# A minibinder against a DUF6455 family protein

The starting design was a helical minibinder of 80 residues, lying against a largely helical surface of a DUF6455 family protein from Sedimentitalea.

Starting binder: MNIEKIVIELAIKKGGFKFTFQVIAFLPFLEKMSDEELEKFLKDFEEEIKKSKKKSKEMEAILSVLKEVIKMIKEERRKQ

Target, possibly one domain of the protein: MGIFSNLYKSTDLVNGMADRLCVGMSEFISQNPERYAPLLRTMAIKCTGCSAQADCHRLQGRSMHLDKAPMYCVNKTTLDALRQR

A model of the two together, with the target as the first chain:
Amino acid sequence: MGIFSNLYKSTDLVNGMADRLCVGMSEFISQNPERYAPLLRTMAIKCTGCSAQADCHRLQGRSMHLDKAPMYCVNKTTLDALRQR
Amino acid sequence: MNIEKIVIELAIKKGGFKFTFQVIAFLPFLEKMSDEELEKFLKDFEEEIKKSKKKSKEMEAILSVLKEVIKMIKEERRKQ
Repeated sequence: MGIFSNLYKSTDLVNGMADRLCVGMSEFISQNPERYAPLLRTMAIKCTGCSAQADCHRLQGRSMHLDKAPMYCVNKTTLDALRQR
Repeated sequence: MNIEKIVIELAIKKGGFKFTFQVIAFLPFLEKMSDEELEKFLKDFEEEIKKSKKKSKEMEAILSVLKEVIKMIKEERRKQ
């Protein structure tokens, strides 16, 4: 149960960040699941090892829109690249 | 693995994107479990839902998809 609880929290944080960055992850996965499923999975796994999950959660609670991912986000490069699309 | 695409489609149908993302994250861990570990994981998850006073639609959908995914994993193993 520990790993699945961490994965659940991690997917929630990644999804919340993508929403604030206006990254349409659902559209990416719907259009090309073979291409984007590994990308989404990697983001969730990286987030389980992130020491800044609490900071991320707090930022999401106070901001409904972000221009770019925060510097501490382990998924910043991926999220910013997806936003560019 | 062809089952990933089928699993993604099932998860979208039952719970939408948020749930699908969780299934995508879980799948490699499930694929590494033995048949015995998969059955134990499913049993433990069912027991956790029964203990919860506040069932969620998401937990029921996760359980339903999880049962189908475990069935698919076992069937793929029998073919190899």

The binder's second helix supplied much of the interface, with Phe17, Phe21 and Ile24 covering a patch around target Met25, Ile29 and Leu40. Its first helix reached target Pro33 and Arg41, while binder Phe26, Phe29 and Phe41 gathered around target Phe4. All structures and binding effects described here were computed, and however believable, none was measured. Each mutant was compared with its parent, the best design up to that point.

## The loops and the second helix

Changing Phe29 to Pro and Lys55 to Ile, both in binder loops, gave a predicted gain. Proline gave up the ring's contacts with target Ile3, Phe4 and Leu7, whereas Ile55 settled against target Ser5 and Tyr8, where lysine had found no lasting partner. Binder Gln22 also gained a hydrogen bond to that tyrosine. The new packing may have outweighed the lost packing, but neither change was tested alone. Both were kept.

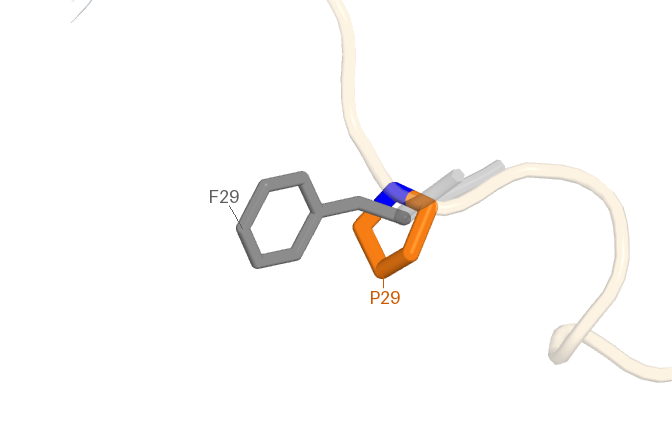
Phe29 to Pro, with the old binder overlaid on the new pose; old side chains are gray, new ones orange and target residues blue, though none is near enough to appear here. The close-ups each come from a single predicted structure, whose polar contacts are dashed; the text counts only contacts that most of the models share.

Ala25 to Phe, in the second helix, was predicted to bind far worse. Alanine had rested against target Leu7, and with phenylalanine the binder could no longer be placed reliably. There was probably too little room for a ring.

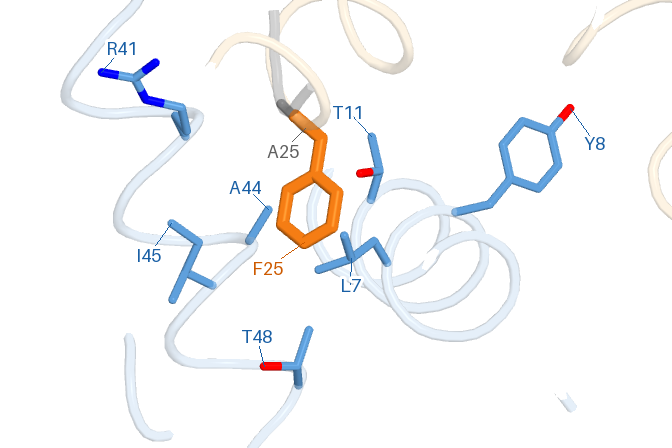
Ala25 to Phe among target residues including Leu7, Thr11, Arg41 and Ala44.

With Phe21 to Met, one turn earlier, the modelled interaction got stronger. Methionine kept target Asn15, Met25 and Leu40, let go of Thr11, Val14 and Ala44, and reached Ile29. Binder Ile24 and Ala25 gained contacts while Phe17 lost some, suggesting that a flexible nonpolar chain let the helix seat more comfortably. This mutant became the parent.

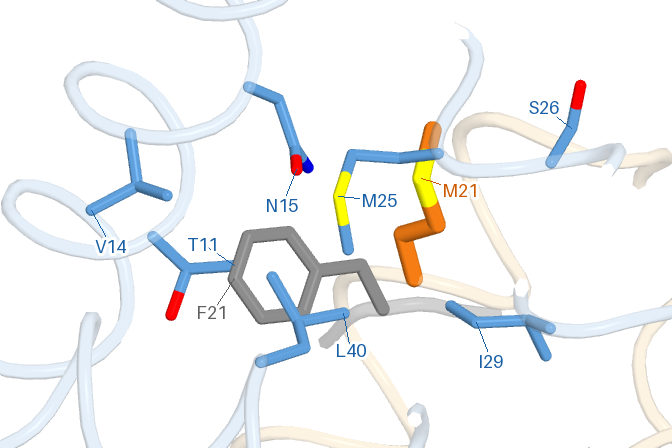
Phe21 to Met beside target Asn15, Met25, Ile29 and Leu40.

## The first helix and the surface around target Tyr8

Ile8 to Leu, in the first helix, left predicted binding about the same. Isoleucine had leaned on target Ile29 and Pro33; leucine only grazed Ile29 and Ser30, while binder Glu4 picked up the Pro33 contact. These small shifts may have cancelled out, and Ile8 stayed.

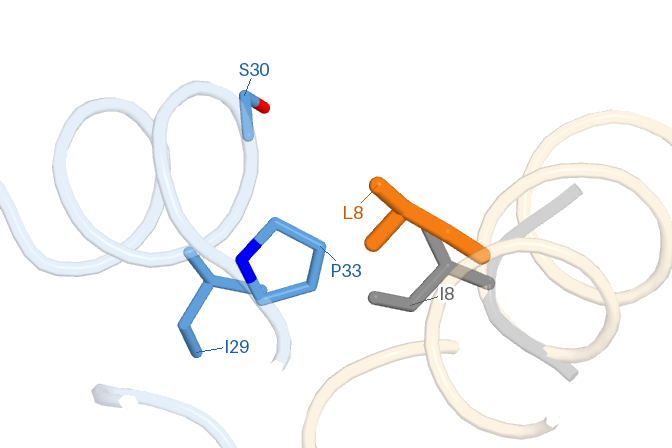
Ile8 to Leu near target Ile29, Ser30 and Pro33.

Pairing Phe26 to Asp with Ile55 to Phe brought a large predicted loss. Phe26, in the second helix, had covered target Phe4, Leu7 and Tyr8, and loop residue Ile55 had met target Ser5 and Tyr8. No dependable arrangement emerged for the mutant. Either a charge on nonpolar surface or extra bulk in the loop could have been responsible.

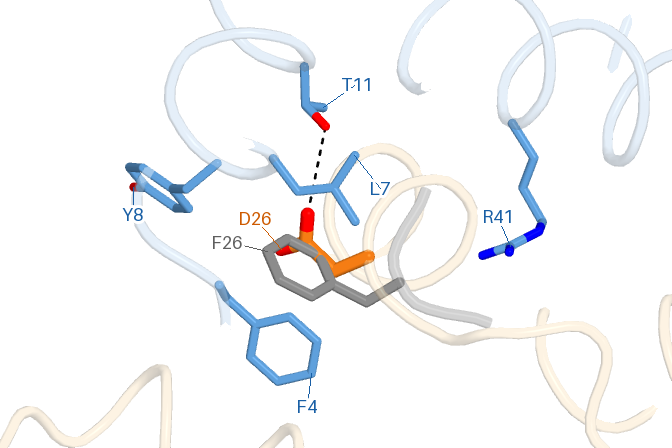
Phe26 to Asp with target Phe4, Leu7, Tyr8, Thr11 and Arg41.

Met59 to Gln, in the fourth helix, made the modelled interaction much weaker. Methionine had lain against target Phe4 and Ser5, and without it the binder's position became uncertain. Glutamine is similar in length, so the likely problem was a polar amide beside the target's aromatic ring.

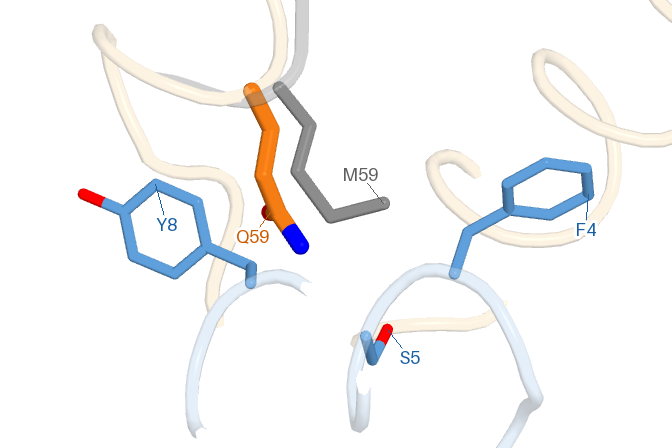
Met59 to Gln, overlaid on the parent's pose, with target Phe4, Ser5 and Tyr8.

The mutant carrying Ala25 to Val and Phe26 to His was predicted to bind far worse. In the parent's second helix, Ala25 touched target Thr11 and made a backbone hydrogen bond to Arg41, next to the patch covered by binder Phe26. The mutant had no trustworthy placement. Crowding by valine would fit the earlier result at position 25, although the more polar histidine may also have mattered.

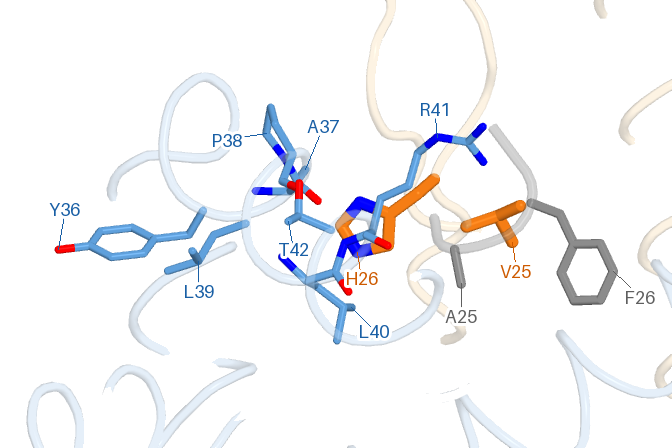
Ala25 to Val and Phe26 to His, overlaid on the parent's pose, beside target Tyr36 through Thr42.

Met21 to Asn together with Ile62 to Thr produced a large predicted loss. Met21 had occupied the patch around target Met25, and Ile62, in the fourth helix, had supported target Tyr8. The new complex could not be modelled with confidence. Both replacements were smaller and more polar, so either could have removed useful nonpolar packing. The parent was retained.

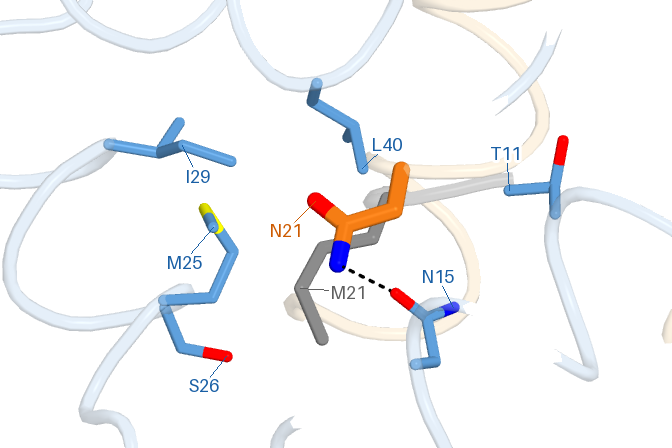
Met21 to Asn facing target Asn15, Met25, Ile29 and Leu40.

## The end of the second helix

Phe26 to Trp alone weakened the modelled interaction greatly. Tryptophan still met target Phe4, Leu7 and Tyr8, but binder Ala25 lost its backbone hydrogen bond to target Arg41, and binder Phe41 and Asp44 came away from target Phe4. The larger ring apparently kept its own partners at the expense of nearby contacts.

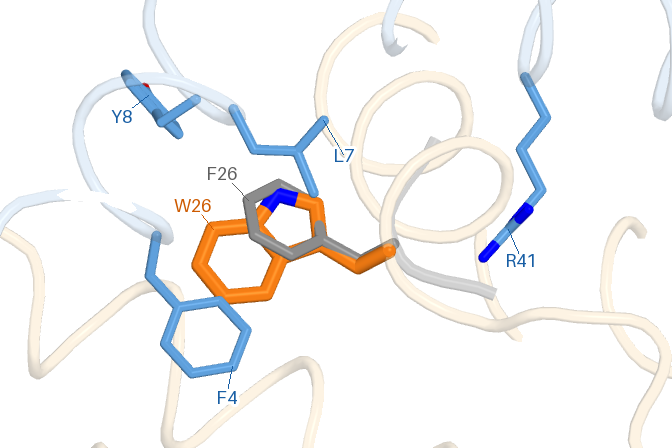
Phe26 to Trp with target Phe4, Leu7, Tyr8 and Arg41.

Ile24 to Leu combined with Phe26 to Thr made little difference to predicted binding. Leu24 held target Ile29 and Ala37 but ceded Leu40 to binder Ala25. Thr26 traded the ring's packing for a backbone hydrogen bond to target Arg41, while binder Leu27 lost one to the same residue. An aromatic ring at position 26 thus seemed dispensable, at least in this pairing. Neither change was carried forward.

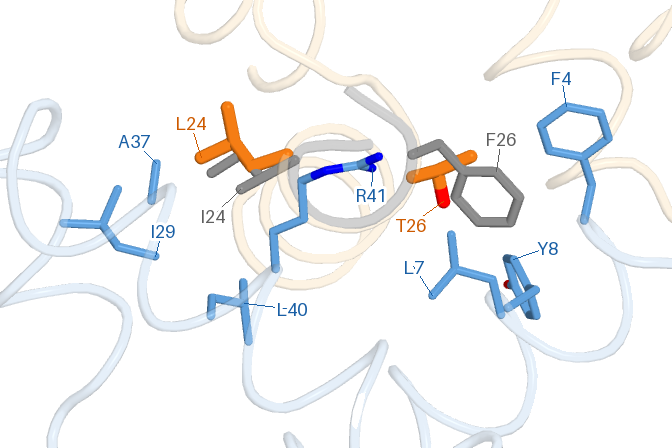
Ile24 to Leu and Phe26 to Thr among target residues including Phe4, Ile29, Ala37 and Arg41.

## The third helix and the target's N-terminus

After Asp44 to Gly, the modelled interaction was essentially unchanged. The aspartate's contact with target Phe4 disappeared, as did some contacts of binder Phe41 and Glu48, while binder Gln22 gained a hydrogen bond to target Asp12. Asp44 appeared to contribute little on balance, but it remained in the parent.

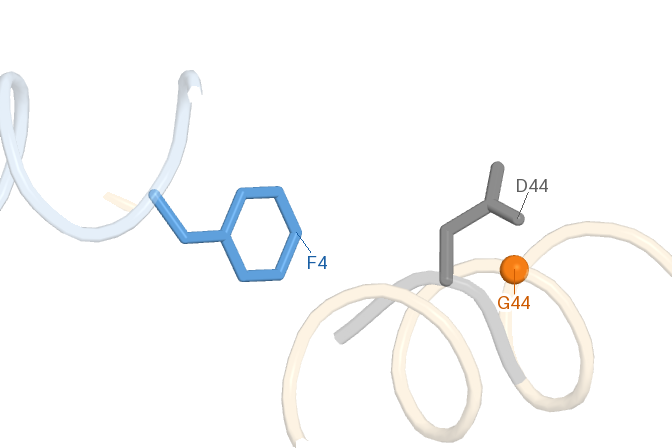
Asp44 to Gly next to target Phe4.

Phe45 to Leu with Glu48 to Arg was predicted to bind much worse. Both new side chains still touched target Phe4. However, Glu48 had made hydrogen bonds to the target backbone from Gly2 through Ser5, and to the Ser5 side chain, and arginine made none of them. A carboxylate suits the exposed backbone NH groups at the start of a helix, so the charge reversal is a plausible cause, though the smaller Leu45 may have contributed.

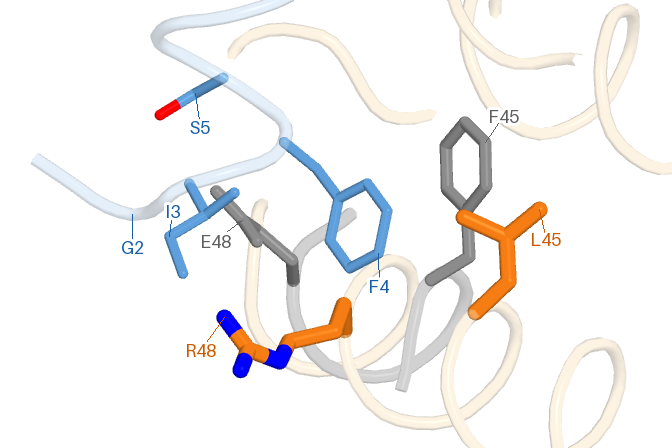
Phe45 to Leu and Glu48 to Arg beside target Gly2, Ile3, Phe4 and Ser5.

## The flanks near target Tyr8 and Pro33

For Ile8 to Trp plus Gln22 to Thr, the predicted loss was large. Trp8 met target Ile29 and Ser30 but left Pro33. Thr22 stayed against target Tyr8 and Thr11 without glutamine's hydrogen bond to the Tyr8 backbone, and binder Ala25 lost its bond to target Arg41. Threonine may have been too short, or tryptophan may have displaced the neighbouring helix.

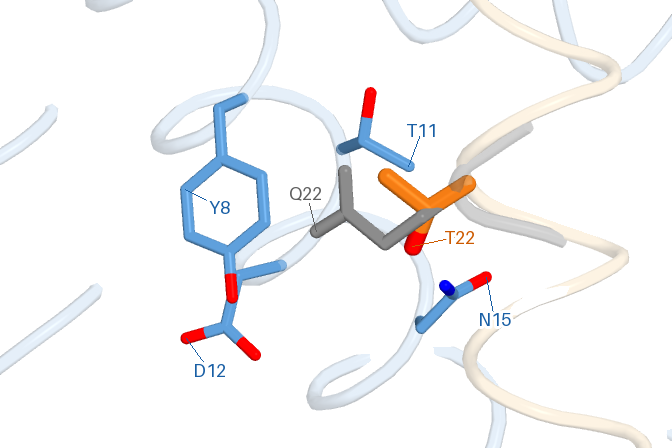
Gln22 to Thr with target Tyr8, Thr11, Asp12 and Asn15.

When Ile24 to Leu was joined by Glu58 to Phe, the modelled interaction got far weaker. Leu24 lost target Ile29 and made a backbone hydrogen bond to Arg41, while Phe58, in the fourth helix, touched target Tyr8 as glutamate had. Binder Gln22 and Ala25 lost their hydrogen bonds, and new salt bridges from binder Glu4 and Lys18 evidently did not compensate. Leu24 had been tolerated before, which casts suspicion on Phe58 without isolating it.

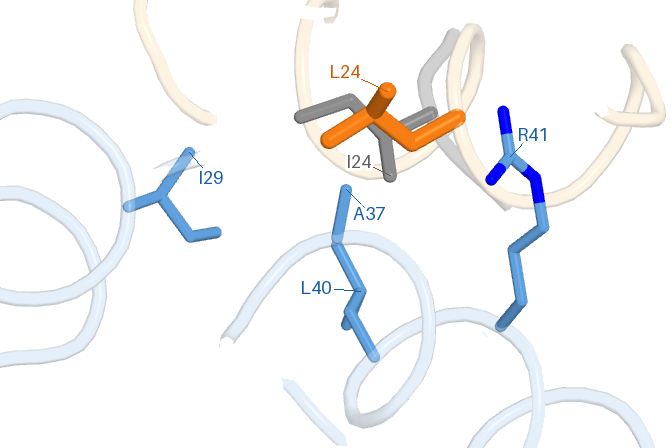
Ile24 to Leu near target Ile29, Ala37, Leu40 and Arg41.

Glu58 to Phe alongside Met59 to Leu was predicted to bind worse. Phe58 again met target Tyr8, and Leu59 kept target Phe4 but not Ser5. Binder Gln22 left target Tyr8 and formed a hydrogen bond to Thr11. Both Phe58 mutants lost the bond from Gln22 to the target backbone, hinting that the added ring disturbed this region. The parent stood.

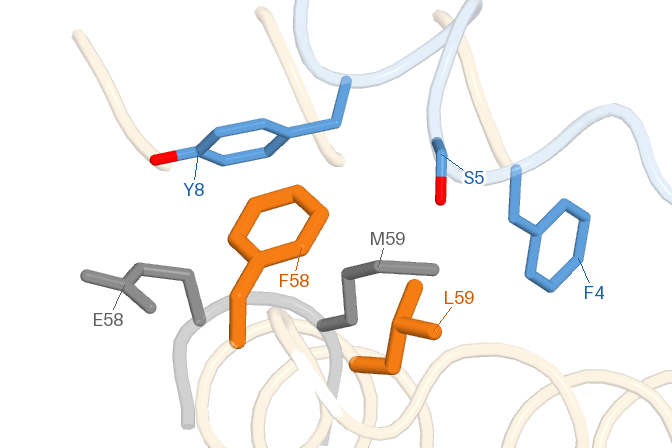
Glu58 to Phe and Met59 to Leu with target Phe4, Ser5 and Tyr8.

Glu4 to Tyr and Phe45 to Tyr together yielded a predicted gain. In the first helix, Glu4 had only brushed target Pro33 and Ala37, whereas Tyr4 spread across Pro33, Glu34, Ala37 and Pro38. Tyr45 preserved the third helix's contact with target Phe4, and binder Ile8 and Met21 shed some packing. Aromatic rings often sit well on prolines, making Tyr4 an attractive explanation, but the changes were not separated. Both were kept.

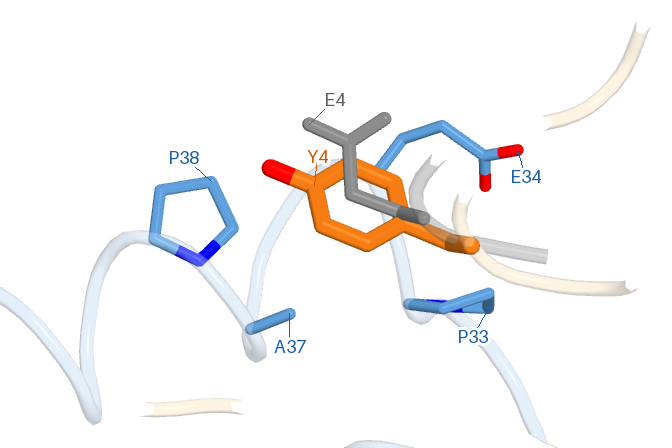
Glu4 to Tyr against target Pro33, Glu34, Ala37 and Pro38.

## The whole interface

The best design carried Glu4 to Tyr, Phe21 to Met, Phe29 to Pro, Phe45 to Tyr and Lys55 to Ile. It was predicted to bind far better than the starting design, with a confidently modelled interface.

Final binder: MNIYKIVIELAIKKGGFKFTMQVIAFLPPLEKMSDEELEKFLKDYEEEIKKSKKISKEMEAILSVLKEVIKMIKEERRKQ

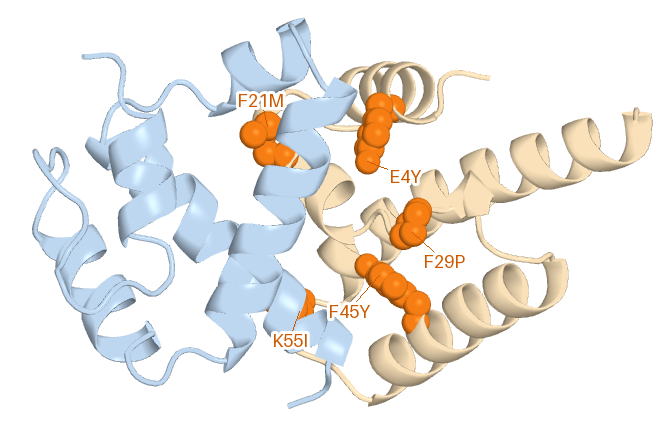
The final complex, with the target pale blue, the binder pale orange and side chains that differ from the start shown as orange spheres.

The predictions favored nonpolar cover of well-matched size. On the patch around target Met25 and Ile29, that meant a flexible methionine at binder position 21 and an aliphatic residue at 24. Around target Phe4 and Tyr8, it meant methionine at binder position 59, with Phe26, an aromatic residue at 45 and isoleucines at 55 and 62. Binder Tyr4 covered the target's Pro33 and Pro38. The evidence for positions 4, 24, 45, 55 and 62 came only from paired changes.

The favored designs also kept a small alanine at binder position 25, Gln22 reaching the target's Tyr8 backbone, and acidic Glu48 capping the target's first helix, although the latter two were never changed alone. Binder position 8 tolerated leucine, 44 glycine, and 26 threonine in one pairing. The predictions argued against bulk at 25, tryptophan at 26 and a polar amide at 59, and more tentatively against polar residues at 21 and 62, a positive charge at 48 and phenylalanine at 58.